# A minibinder interface with an HTH cro/C1-type domain protein

The target is a bacterial HTH cro/C1-type domain-containing protein.

Target sequence: MTINTHIEIRLKNPIHPGNFIKYEVIEPLALSVTSAANILGVSRATLSALLNERAHLSPEMALRIEKAFGVSMDTLMRMQSSYDIAQTRKRAAEIKVAPYSKKSIEPNTATRKN

Starting binder sequence: SPLSPEQLAALRKIWRKIAKKLGPYDAWGVVSNFVGAVEKGIDNELIVIDEDDDDDDDDGYTELYVLPEQAAHARKVRRELFREYLQ

Predicted starting complex, target first:
Amino acid sequence: MTINTHIEIRLKNPIHPGNFIKYEVIEPLALSVTSAANILGVSRATLSALLNERAHLSPEMALRIEKAFGVSMDTLMRMQSSYDIAQTRKRAAEIKVAPYSKKSIEPNTATRKN
Amino acid sequence: SPLSPEQLAALRKIWRKIAKKLGPYDAWGVVSNFVGAVEKGIDNELIVIDEDDDDDDDDGYTELYVLPEQAAHARKVRRELFREYLQ
């Protein structure tokens, strides 16, 4: 178990997890998309969308890949999370939120307003 | 194009830090993510900071730059590092 391990990893522009799965899992096993989809118990269209980076890697798909190919679900979900973080940070200027100041707000003042 | 000795040392150090703290699959994932980003031309730098590293210089900071033409060699080294771990 690795809780608060004091390691920081910085990669500004991570790849979509579909790219990793295509080139590090499926291609080394010489599997067609059709064969891999059958193994994973999903439609070819579903897997193709992931491998072509048009669909998110879902937790269920990550578990299917772990069961079938041995790649940790945790590792795969961290890749999806890293990708989502990077994509969201590219939109940072569009997301307008001011810092909360605890010292400026009395306990009986609502910190949440509509 | 091959990695320089300095790049190889940084890559091995990054691998060791991640594998020790998070496990070999996370090291595989992080390094493969980086190499993939270099291949796509969307990134060229990976930084790992591990405060507890006992064989590092300052602060446990390790930086690795890889050029797109070096990505194939970096991928080969990454695969070799993973195989060594499994043995």
């Amino acid at each position: 178990m690795t809780i608060n391990t004091h390691i920081e990893i910085r990669l500004k522009n991570p790849i979509h997890p579909g790219n990793f799965i295509k080139y590090e899992v499926i291609e080394p096993l010489a599997l067609s998309v059709t064969s891999a989809a059958n193994i994973l118990g999903v439609s070819r269209a579903t897997l193709s969308a992931l491998l072509n980076e048009r669909a998110h890697l879902s937790p269920e798909m990550a578990l299917r890949i772990e069961k079938a190919f041995g790649v940790s679900m945790d590792t795969l979900m961290r890749m999806q999370s890293s990708y989502d973080i990077a994509q969201t940070r590219k939109r940072a200027a569009e997301i307008k939120v001011a810092p909360y100041s605890k010292k400026s707000i009395e306990p009986n003042t609502a910190t949440r307003k509509n | 194009s091959p990695l320089s000795p300095e790049q190889l040392a940084a890559l091995r150090k990054i691998w060791r830090k991640i594998a020790k703290k998070l496990g070999p699959y996370d090291a595989w994932g992080v390094v493969s993510n980086f190499v993939g980003a270099v291949e796509k031309g969307i990134d060229n730098e990976l930084i790992v900071i591990d405060e507890d590293d006992d064989d590092d210089d300052d602060d446990g900071y390790t930086e690795l730059y890889v050029l797109p033409e070096q990505a194939a060699h970096a991928r080969k080294v990454r695969r070799e590092l993973f195989r060594e771990y499994l043995q």

All structures and outcomes here are computed rather than measured, with binding predicted from a model's assessment of the interface.

## The second helix and the binder strand

The first trial makes W28R in the binder's second helix, where Trp28 lies against target Phe20, Glu24 and Val71 and hydrogen-bonds to Glu24. The variant is predicted to bind more weakly, so the starting design remains the parent, the best design so far on which each trial builds. Arg28 only grazes the same residues. A positive charge might seem suited to target Glu24, but it apparently cannot replace the broad indole ring.

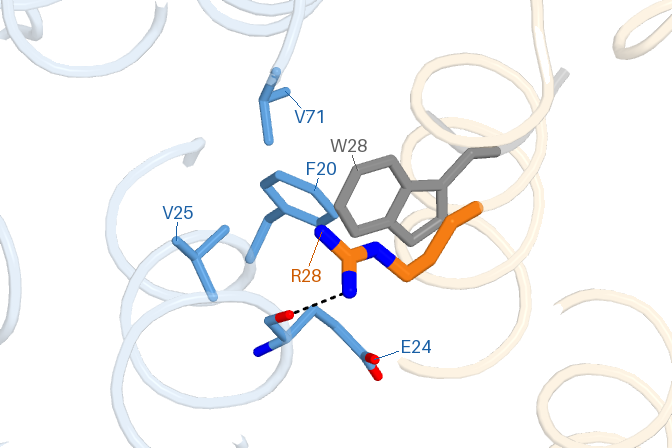
W28R beside target Phe20, Glu24 and Val71, with the old side chain in gray, the new one in orange and target residues in blue. Here and below, any dashes link polar atoms that lie close in one sampled model; the text goes by what most predictions agree on, which may be fewer bonds.

Trial 2 makes V48Y in the binder strand that pairs with a target strand, at a valine resting on target Ile7. The result is a large predicted loss. Tyr48 reaches target Ile7 and Ile9, and binder Glu51 gains a backbone hydrogen bond with target His6. These added contacts do not explain the loss, although the ring may fit the paired strands less well than a compact, β-branched valine.

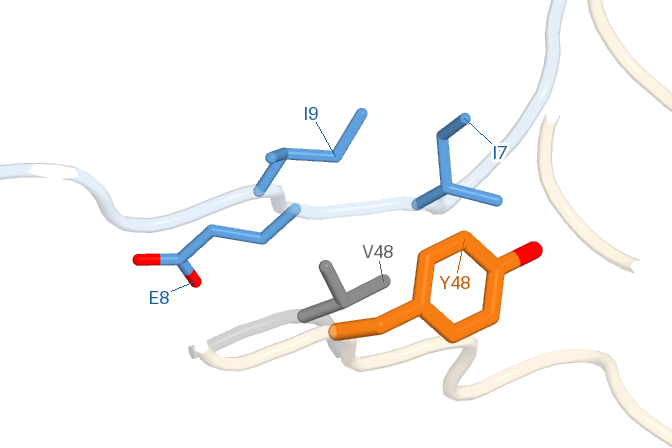
V48Y beside target Ile7, Glu8 and Ile9.

Trial 3 combines S32E, A37G and D43E. In the second helix, Ser32 meets target Phe20 and Glu24, while Ala37 skims target Asn13 and Ile15. Asp43, in the following loop, touches target Leu11 and Asn13 and hydrogen-bonds to the backbone of Lys12 and Asn13. The combination is predicted to be severely damaging, and the binder cannot be placed reliably. Repulsion from target Glu24, a helix loosened by glycine and an overlong loop side chain are all possible causes.

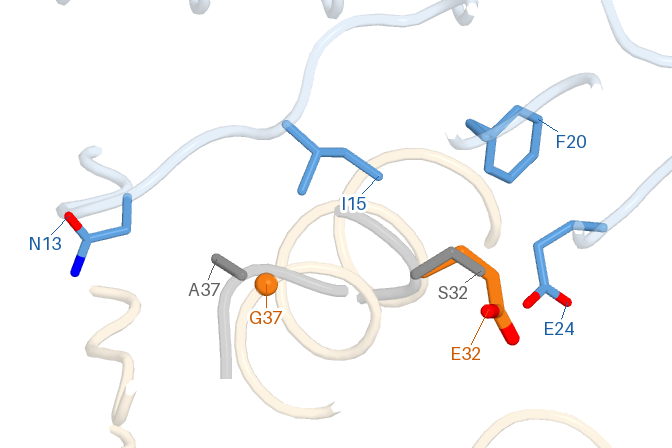
S32E and A37G with target Asn13, Ile15, Phe20 and Glu24.

Trial 4 introduces D26S, W28V and R78K. Binder Asp26, in the second helix, hydrogen-bonds to target Thr75 and forms a salt bridge with target Arg78. Trp28 covers the patch around target Phe20, and the binder's own Arg78, in the third helix, pairs with target Glu24. Predicted binding is much weaker, and no dependable bound structure emerges. Removing the indole is a plausible cause, given the first trial, but the substitutions cannot be separated here.

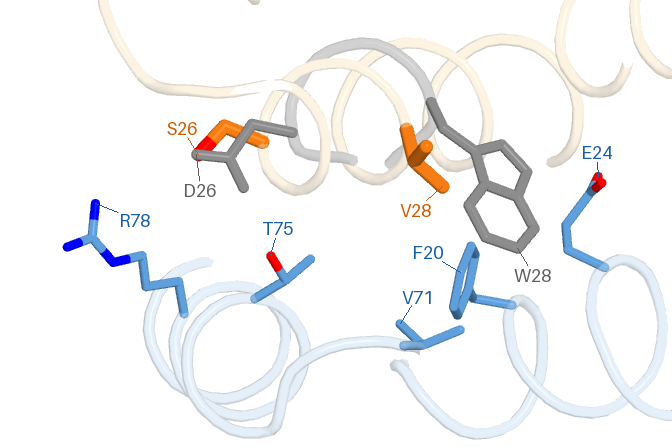
W28V and D26S with target Phe20, Glu24, Val71, Thr75 and Arg78.

In trial 5, W28Y offers a different aromatic ring where tryptophan spans target Phe20, Glu24 and Val71. This is predicted to be strongly damaging. Tyr28 retains only the contact with Phe20, and binder Tyr25 also leaves target Val71, although binder Glu51 gains packing and a backbone hydrogen bond with target His6. Aromatic character alone seems insufficient, and the site probably favors the size and shape of the indole.

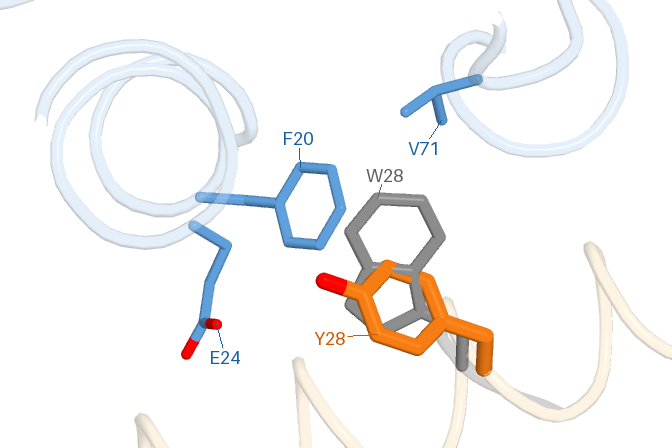
W28Y against target Phe20, Glu24 and Val71.

## Around target Leu11, Ile15 and Met79

Trial 6 combines G29A and N33S in the second helix with I47S in the strand. Gly29 is in faint contact with target Phe20, Thr75 and Met79. Asn33 sits against target Leu11, Pro14 and Ile15 and hydrogen-bonds to the Ile15 backbone, while Ile47 meets target Arg10 through both packing and backbone pairing. The variant is predicted to bind more tightly and becomes the parent, carrying all three substitutions forward.

Ala29 now rests on target Met79. Ser33 and Ser47 preserve the hydrogen bonds at their positions but shed the packing, and binder Val30 loses touch with target Ile9. Alanine may steady the helix while offering a methyl group to the methionine, though this trial alone cannot apportion the gain.

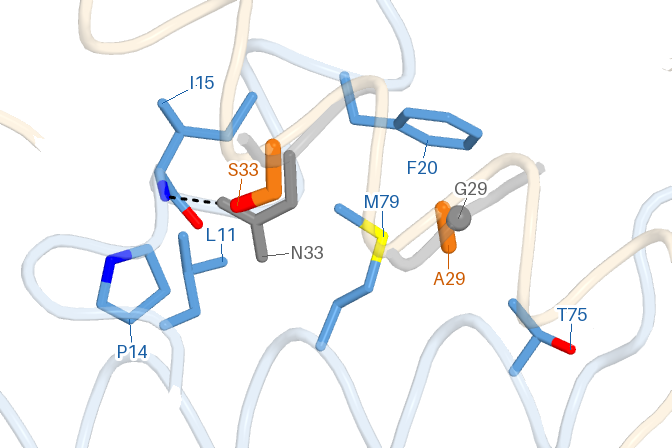
N33S and G29A with target Leu11, Pro14, Ile15, Phe20, Thr75 and Met79.

Trial 7 makes D26T, replacing the aspartate that engages target Thr75 and Arg78. The substitution is predicted to be tolerated, with no clear change, and the parent is kept. Thr26 merely brushes Thr75, while binder Val30 regains target Ile9. The lost polar contacts may be worth little overall, as is common where water competes for them.

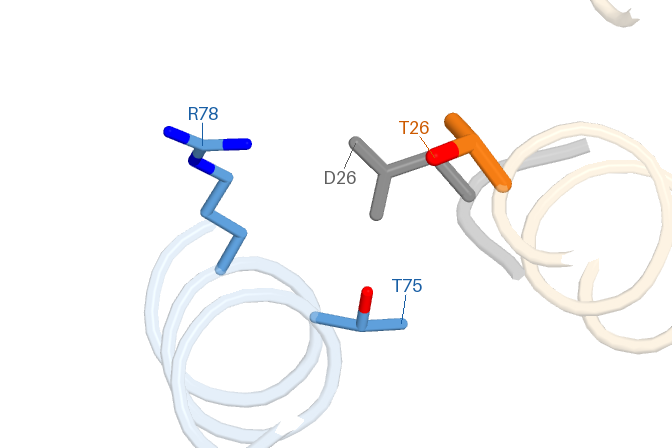
D26T beside target Thr75 and Arg78.

Trial 8, L46A, shortens a strand residue that leans on target Leu11. A large predicted loss follows. Ala46 scarcely reaches target Arg10 and Leu11. Nearby, binder Asp43 loses its salt bridge to target Lys12, and both Asp43 and Asn44 lose hydrogen bonds to target Asn13. New contacts by binder Tyr25 and Val30 do not compensate. Nonpolar bulk at position 46 probably covers target Leu11 and helps position the adjoining binder loop.

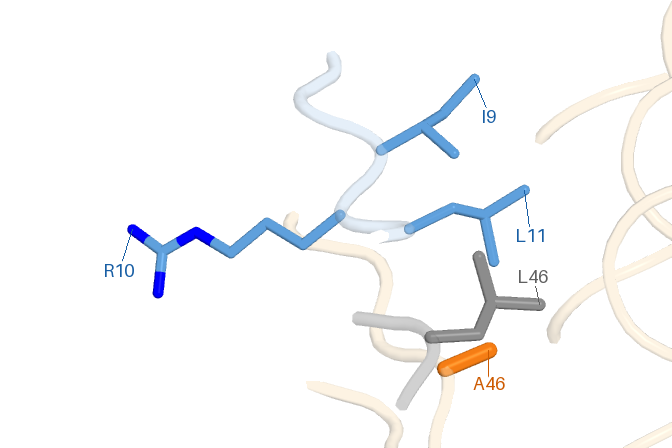
L46A beside target Ile9, Arg10 and Leu11.

Trial 9 makes S33N, restoring the original residue where serine hydrogen-bonds to the backbone of target Ile15. The reversal is predicted to be damaging. Asn33 keeps that bond and recovers its packing against target Leu11, Pro14 and Ile15, and binder Val30 and Asn44 add contacts too. This comparison isolates Ser33 as useful in the parent. Its smaller size may let the helix settle more comfortably, despite touching less of the target.

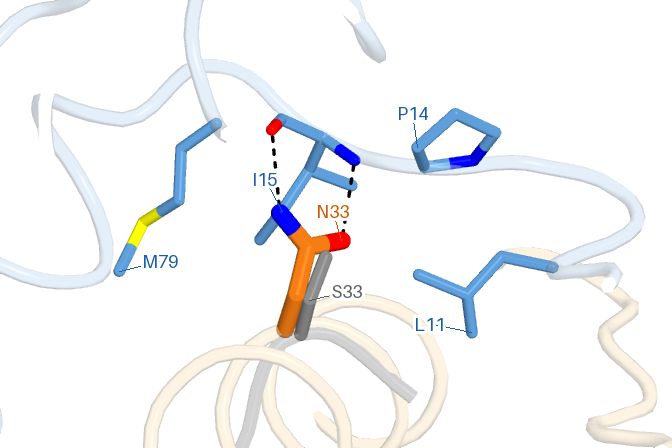
S33N with target Leu11, Pro14, Ile15 and Met79.

Trial 10 joins S33N with D26Y and E51D. In the parent, Ser33 bonds to target Ile15, Asp26 engages target Thr75 and Arg78, and the loop residue Glu51 grazes target His6. The variant is predicted to bind more weakly. Tyr26 lies across target Ile9, Thr75 and Arg78, Asn33 packs as in the previous trial, and Asp51 meets target His6, while binder Ala29 parts from target Met79. Since S33N alone gives a predicted loss, the other substitutions need not be responsible.

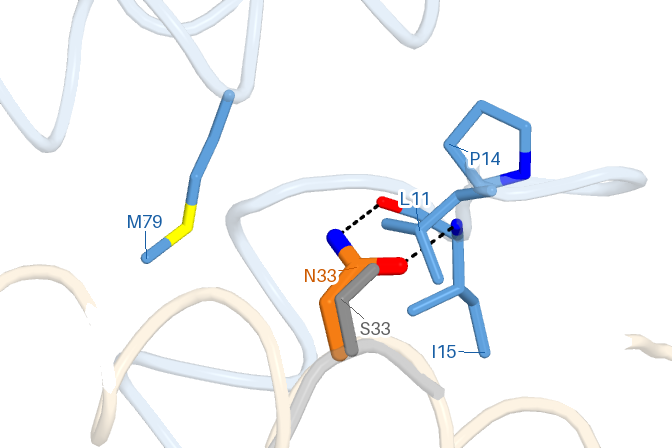
The S33N substitution of trial 10 beside target Leu11, Pro14, Ile15 and Met79.

## The binder loop and its flanking helix and strand

Trial 11 makes D43I in the loop. The parent's Asp43 forms a salt bridge with target Lys12 and hydrogen-bonds through its backbone to target Asn13. Predicted binding falls sharply, leaving no trustworthy arrangement of the complex. Aspartate readily adopts turn conformations that β-branched isoleucine resists, so loop shape may matter here. Charge alone may not suffice, since the earlier combination containing Glu43 also fares badly.

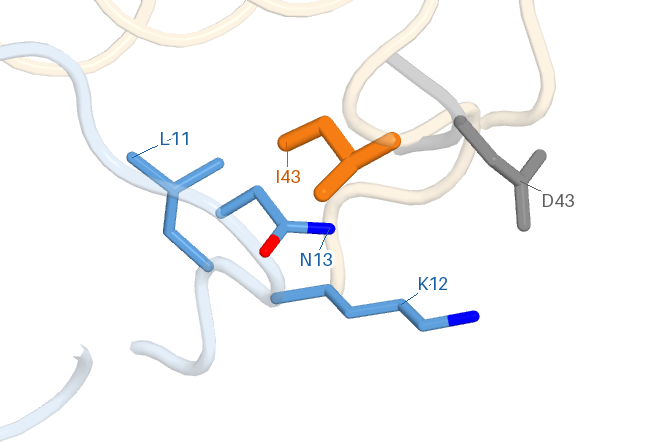
D43I, overlaid on the parent's pose, near target Leu11, Lys12 and Asn13.

Trial 12 combines A29S, A37R and D43N. It alters the alanine on target Met79, the alanine at the edge of target Asn13 and Ile15, and the aspartate paired with target Lys12. Together these are predicted to be highly damaging, and the binding geometry is left uncertain. A hydroxyl beside methionine, a long arginine in limited space or an altered loop could each contribute.

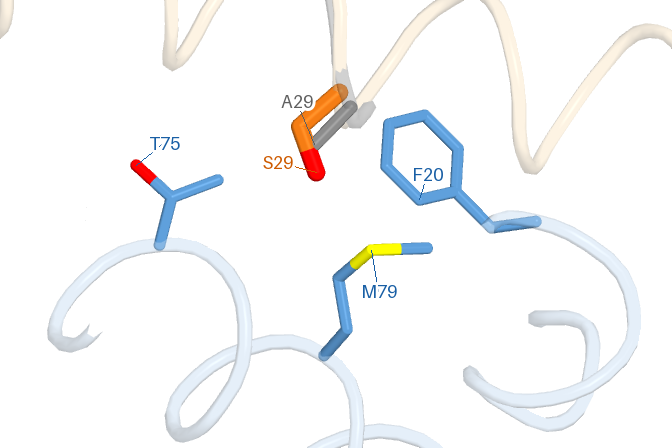
A29S, overlaid on the parent's pose, near target Phe20, Thr75 and Met79.

Trial 13 brings together L46D, V48D and R79K. Binder Leu46 and Val48 contact target Leu11 and Ile7 respectively, while Arg79, in the third helix, hardly reaches target Glu24. The predicted loss is large, with no convincing placement of the binder. The aspartates are the likelier cause, since they put charge against nonpolar side chains and generally form strands poorly, but neither is tested alone.

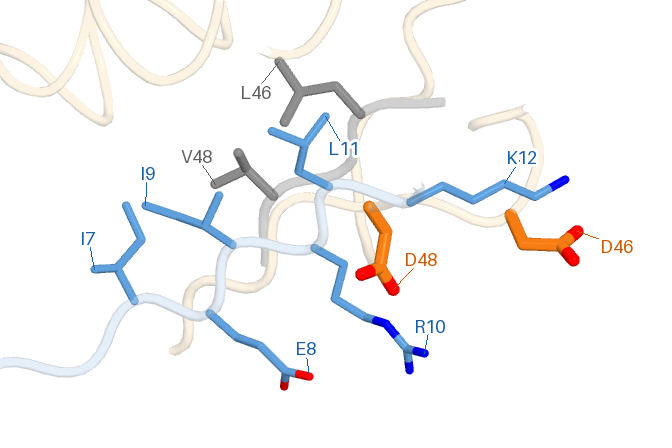
V48D and L46D, overlaid on the parent's pose, along target Ile7 through Lys12.

In trial 14, S33M puts a long nonpolar side chain where serine bonds to the backbone of target Ile15. Weaker binding is predicted. Met33 contacts target Pro14, Ile15 and Met79, and binder Asp26 and Lys40 gain packing, but the hydrogen bond disappears. Taken with the asparagine result, this suggests that position 33 favors a side chain that is both small and able to hydrogen-bond.

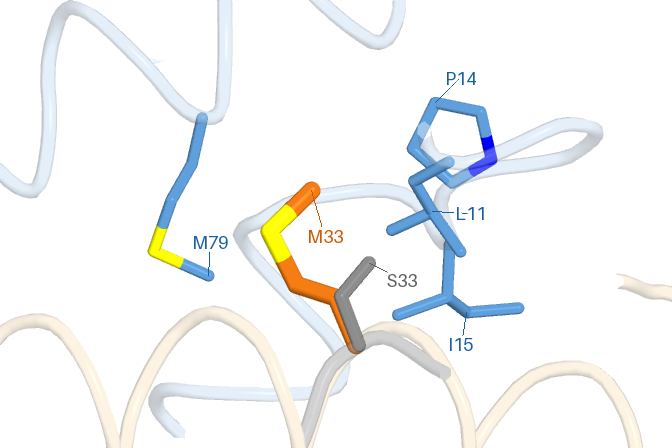
S33M among target Leu11, Pro14, Ile15 and Met79.

## Beyond the strand and along the third helix

Trial 15, E51A, trims a loop glutamate that lightly touches target His6. Predicted binding is essentially unchanged, and the parent stays. Ala51 is just as marginal a neighbor of that histidine, which suggests that the glutamate side chain contributes little.

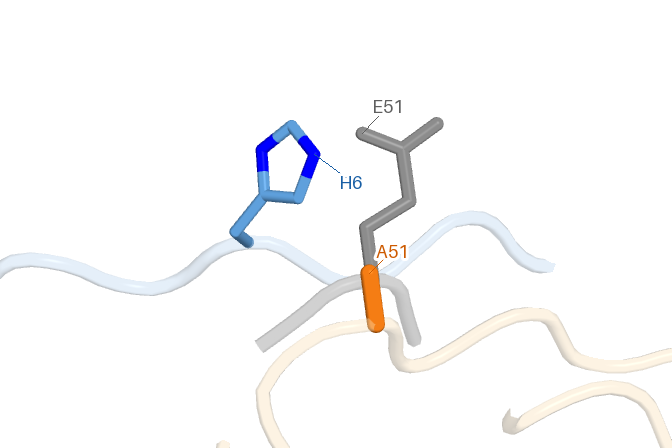
E51A near target His6.

Trial 16 makes F82Y in the third helix, at a phenylalanine with no persistent contact with the target. The substitution is predicted to be advantageous, and this variant becomes the parent. Tyr82 likewise makes no lasting contact, and the salt bridge between binder Asp43 and target Lys12 is lost, so that bridge appears dispensable. The contacts do not explain the gain, though an effect within the binder's own fold is possible.

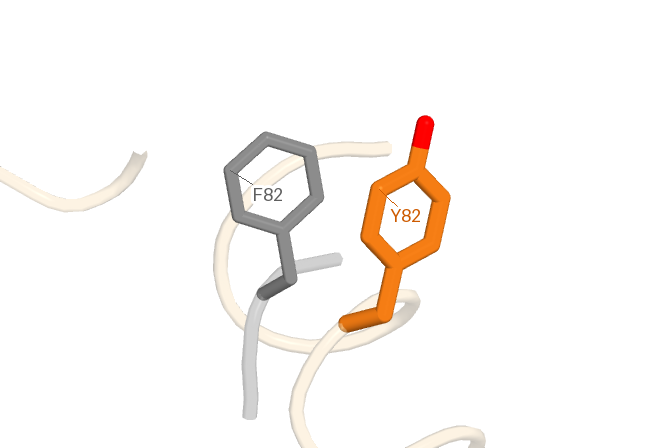
F82Y, with no target residue close enough to be drawn.

## The Phe20 patch and the paired strands

Trial 17 combines D26Y, W28H and I49V. Asp26 makes polar contacts with target Thr75 and Arg78, Trp28 covers target Phe20, Glu24 and Val71, and the strand residue Ile49 pairs its backbone with target Glu8. The outcome is a predicted loss. Tyr26 leans on Thr75 and Arg78, and Val49 preserves the pairing. His28 touches Phe20 and hydrogen-bonds to Glu24 but misses Val71, while binder Tyr25 and Ala29 add packing on this patch. Reduced coverage by residue 28 would fit the earlier trials, although its share is not isolated.

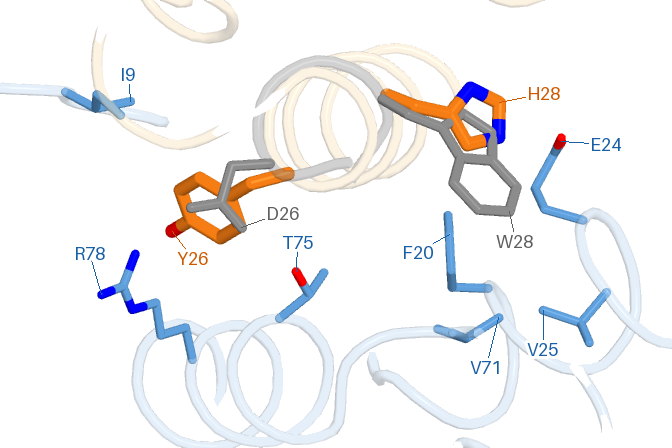
W28H and D26Y with target Phe20, Glu24, Val71, Thr75 and Arg78.

Trial 18 changes the strand with N44S, S47E and V48Y. Asn44 touches target Asn13 and bonds to its backbone, Ser47 pairs with the backbone of target Arg10, and Val48 rests on target Ile7. The variant is predicted to bind far more weakly. Ser44 bonds to the backbone of target Lys12 instead, Glu47 adds packing and a salt bridge with Arg10, and Tyr48 spans Ile7 and Ile9. Elsewhere, binder Tyr25 gains contacts while Ala37 and Glu45 lose packing. V48Y, strongly unfavorable alone in the starting design, may be enough to account for this.

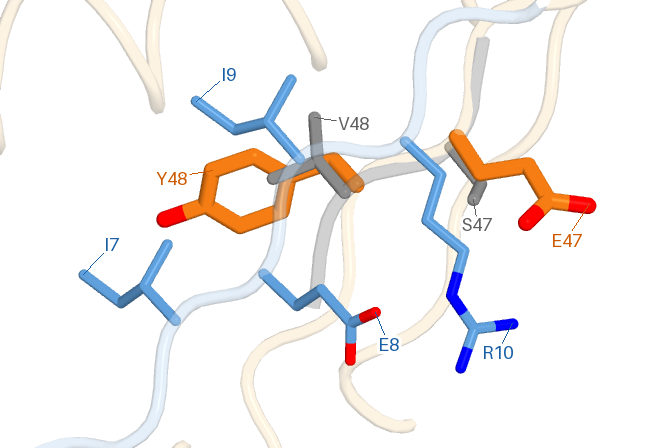
S47E and V48Y along target Ile7, Glu8, Ile9 and Arg10.

Trial 19 makes L46V at the leucine that covers target Leu11. It is predicted to be tolerated without a clear gain, so the parent keeps leucine. Val46 still reaches Leu11, and binder Val30 picks up target Ile9. Valine apparently supplies the nonpolar bulk that alanine lacks.

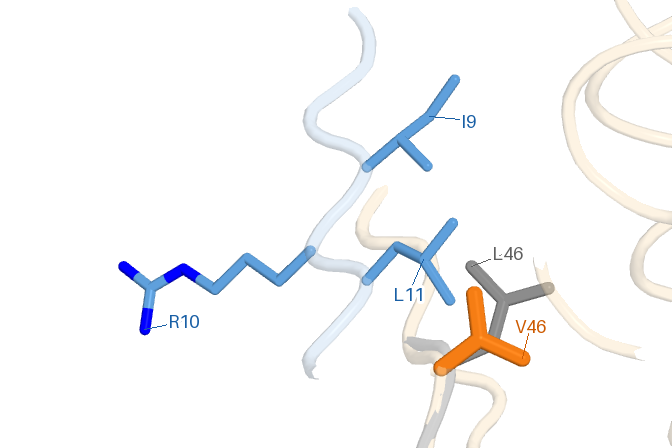
L46V beside target Ile9, Arg10 and Leu11.

## The interface as a whole

The best design is the variant from trial 16, which carries G29A, N33S, I47S and F82Y. It is predicted to bind much more tightly than the starting design, and its interface is modelled with confidence.

Final binder sequence: SPLSPEQLAALRKIWRKIAKKLGPYDAWAVVSSFVGAVEKGIDNELSVIDEDDDDDDDDGYTELYVLPEQAAHARKVRRELYREYLQ

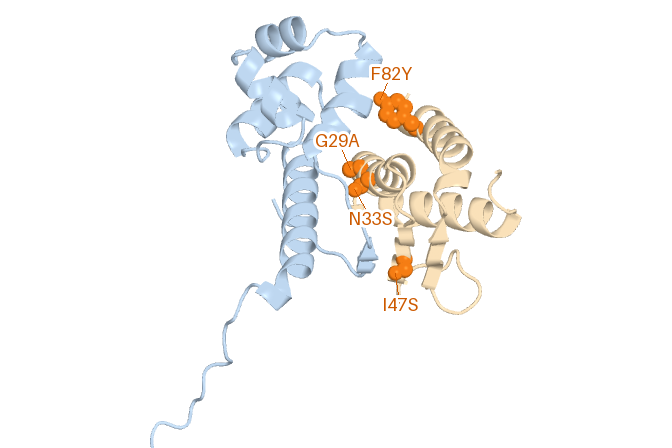
The final complex, with the target in pale blue, the binder in pale orange and side chains that differ from the start as orange spheres.

The predictions favor a binder that pairs a strand with the target and lays a helix alongside. Binder residues 45, 47 and 49 make backbone hydrogen bonds with target Lys12, Arg10 and Glu8. Between them, the preferred side chains are aliphatic: leucine or valine at 46 against target Leu11, and valine at 48 against target Ile7. Aspartate is favored at 43 in the preceding loop, possibly for the shape it allows.

On the helix, the predictions favor tryptophan at 28 over target Phe20, Glu24 and Val71, and a small serine at 33 bonding to the backbone of target Ile15. Binder Ala29, against target Met79, and Ser47 belong to the best design without being tested alone, and Tyr82 seems to help indirectly. Positions 26 and 51 accept threonine and alanine respectively.

The changes to avoid, on these predictions, are replacing binder Trp28 or Asp43, enlarging residue 33, cutting residue 46 down to alanine, placing tyrosine at 48 and, probably, putting charge on the strand's nonpolar face. Added contacts often accompany weaker predicted binding here, so side chains that fit their sites appear to matter more than extra reach.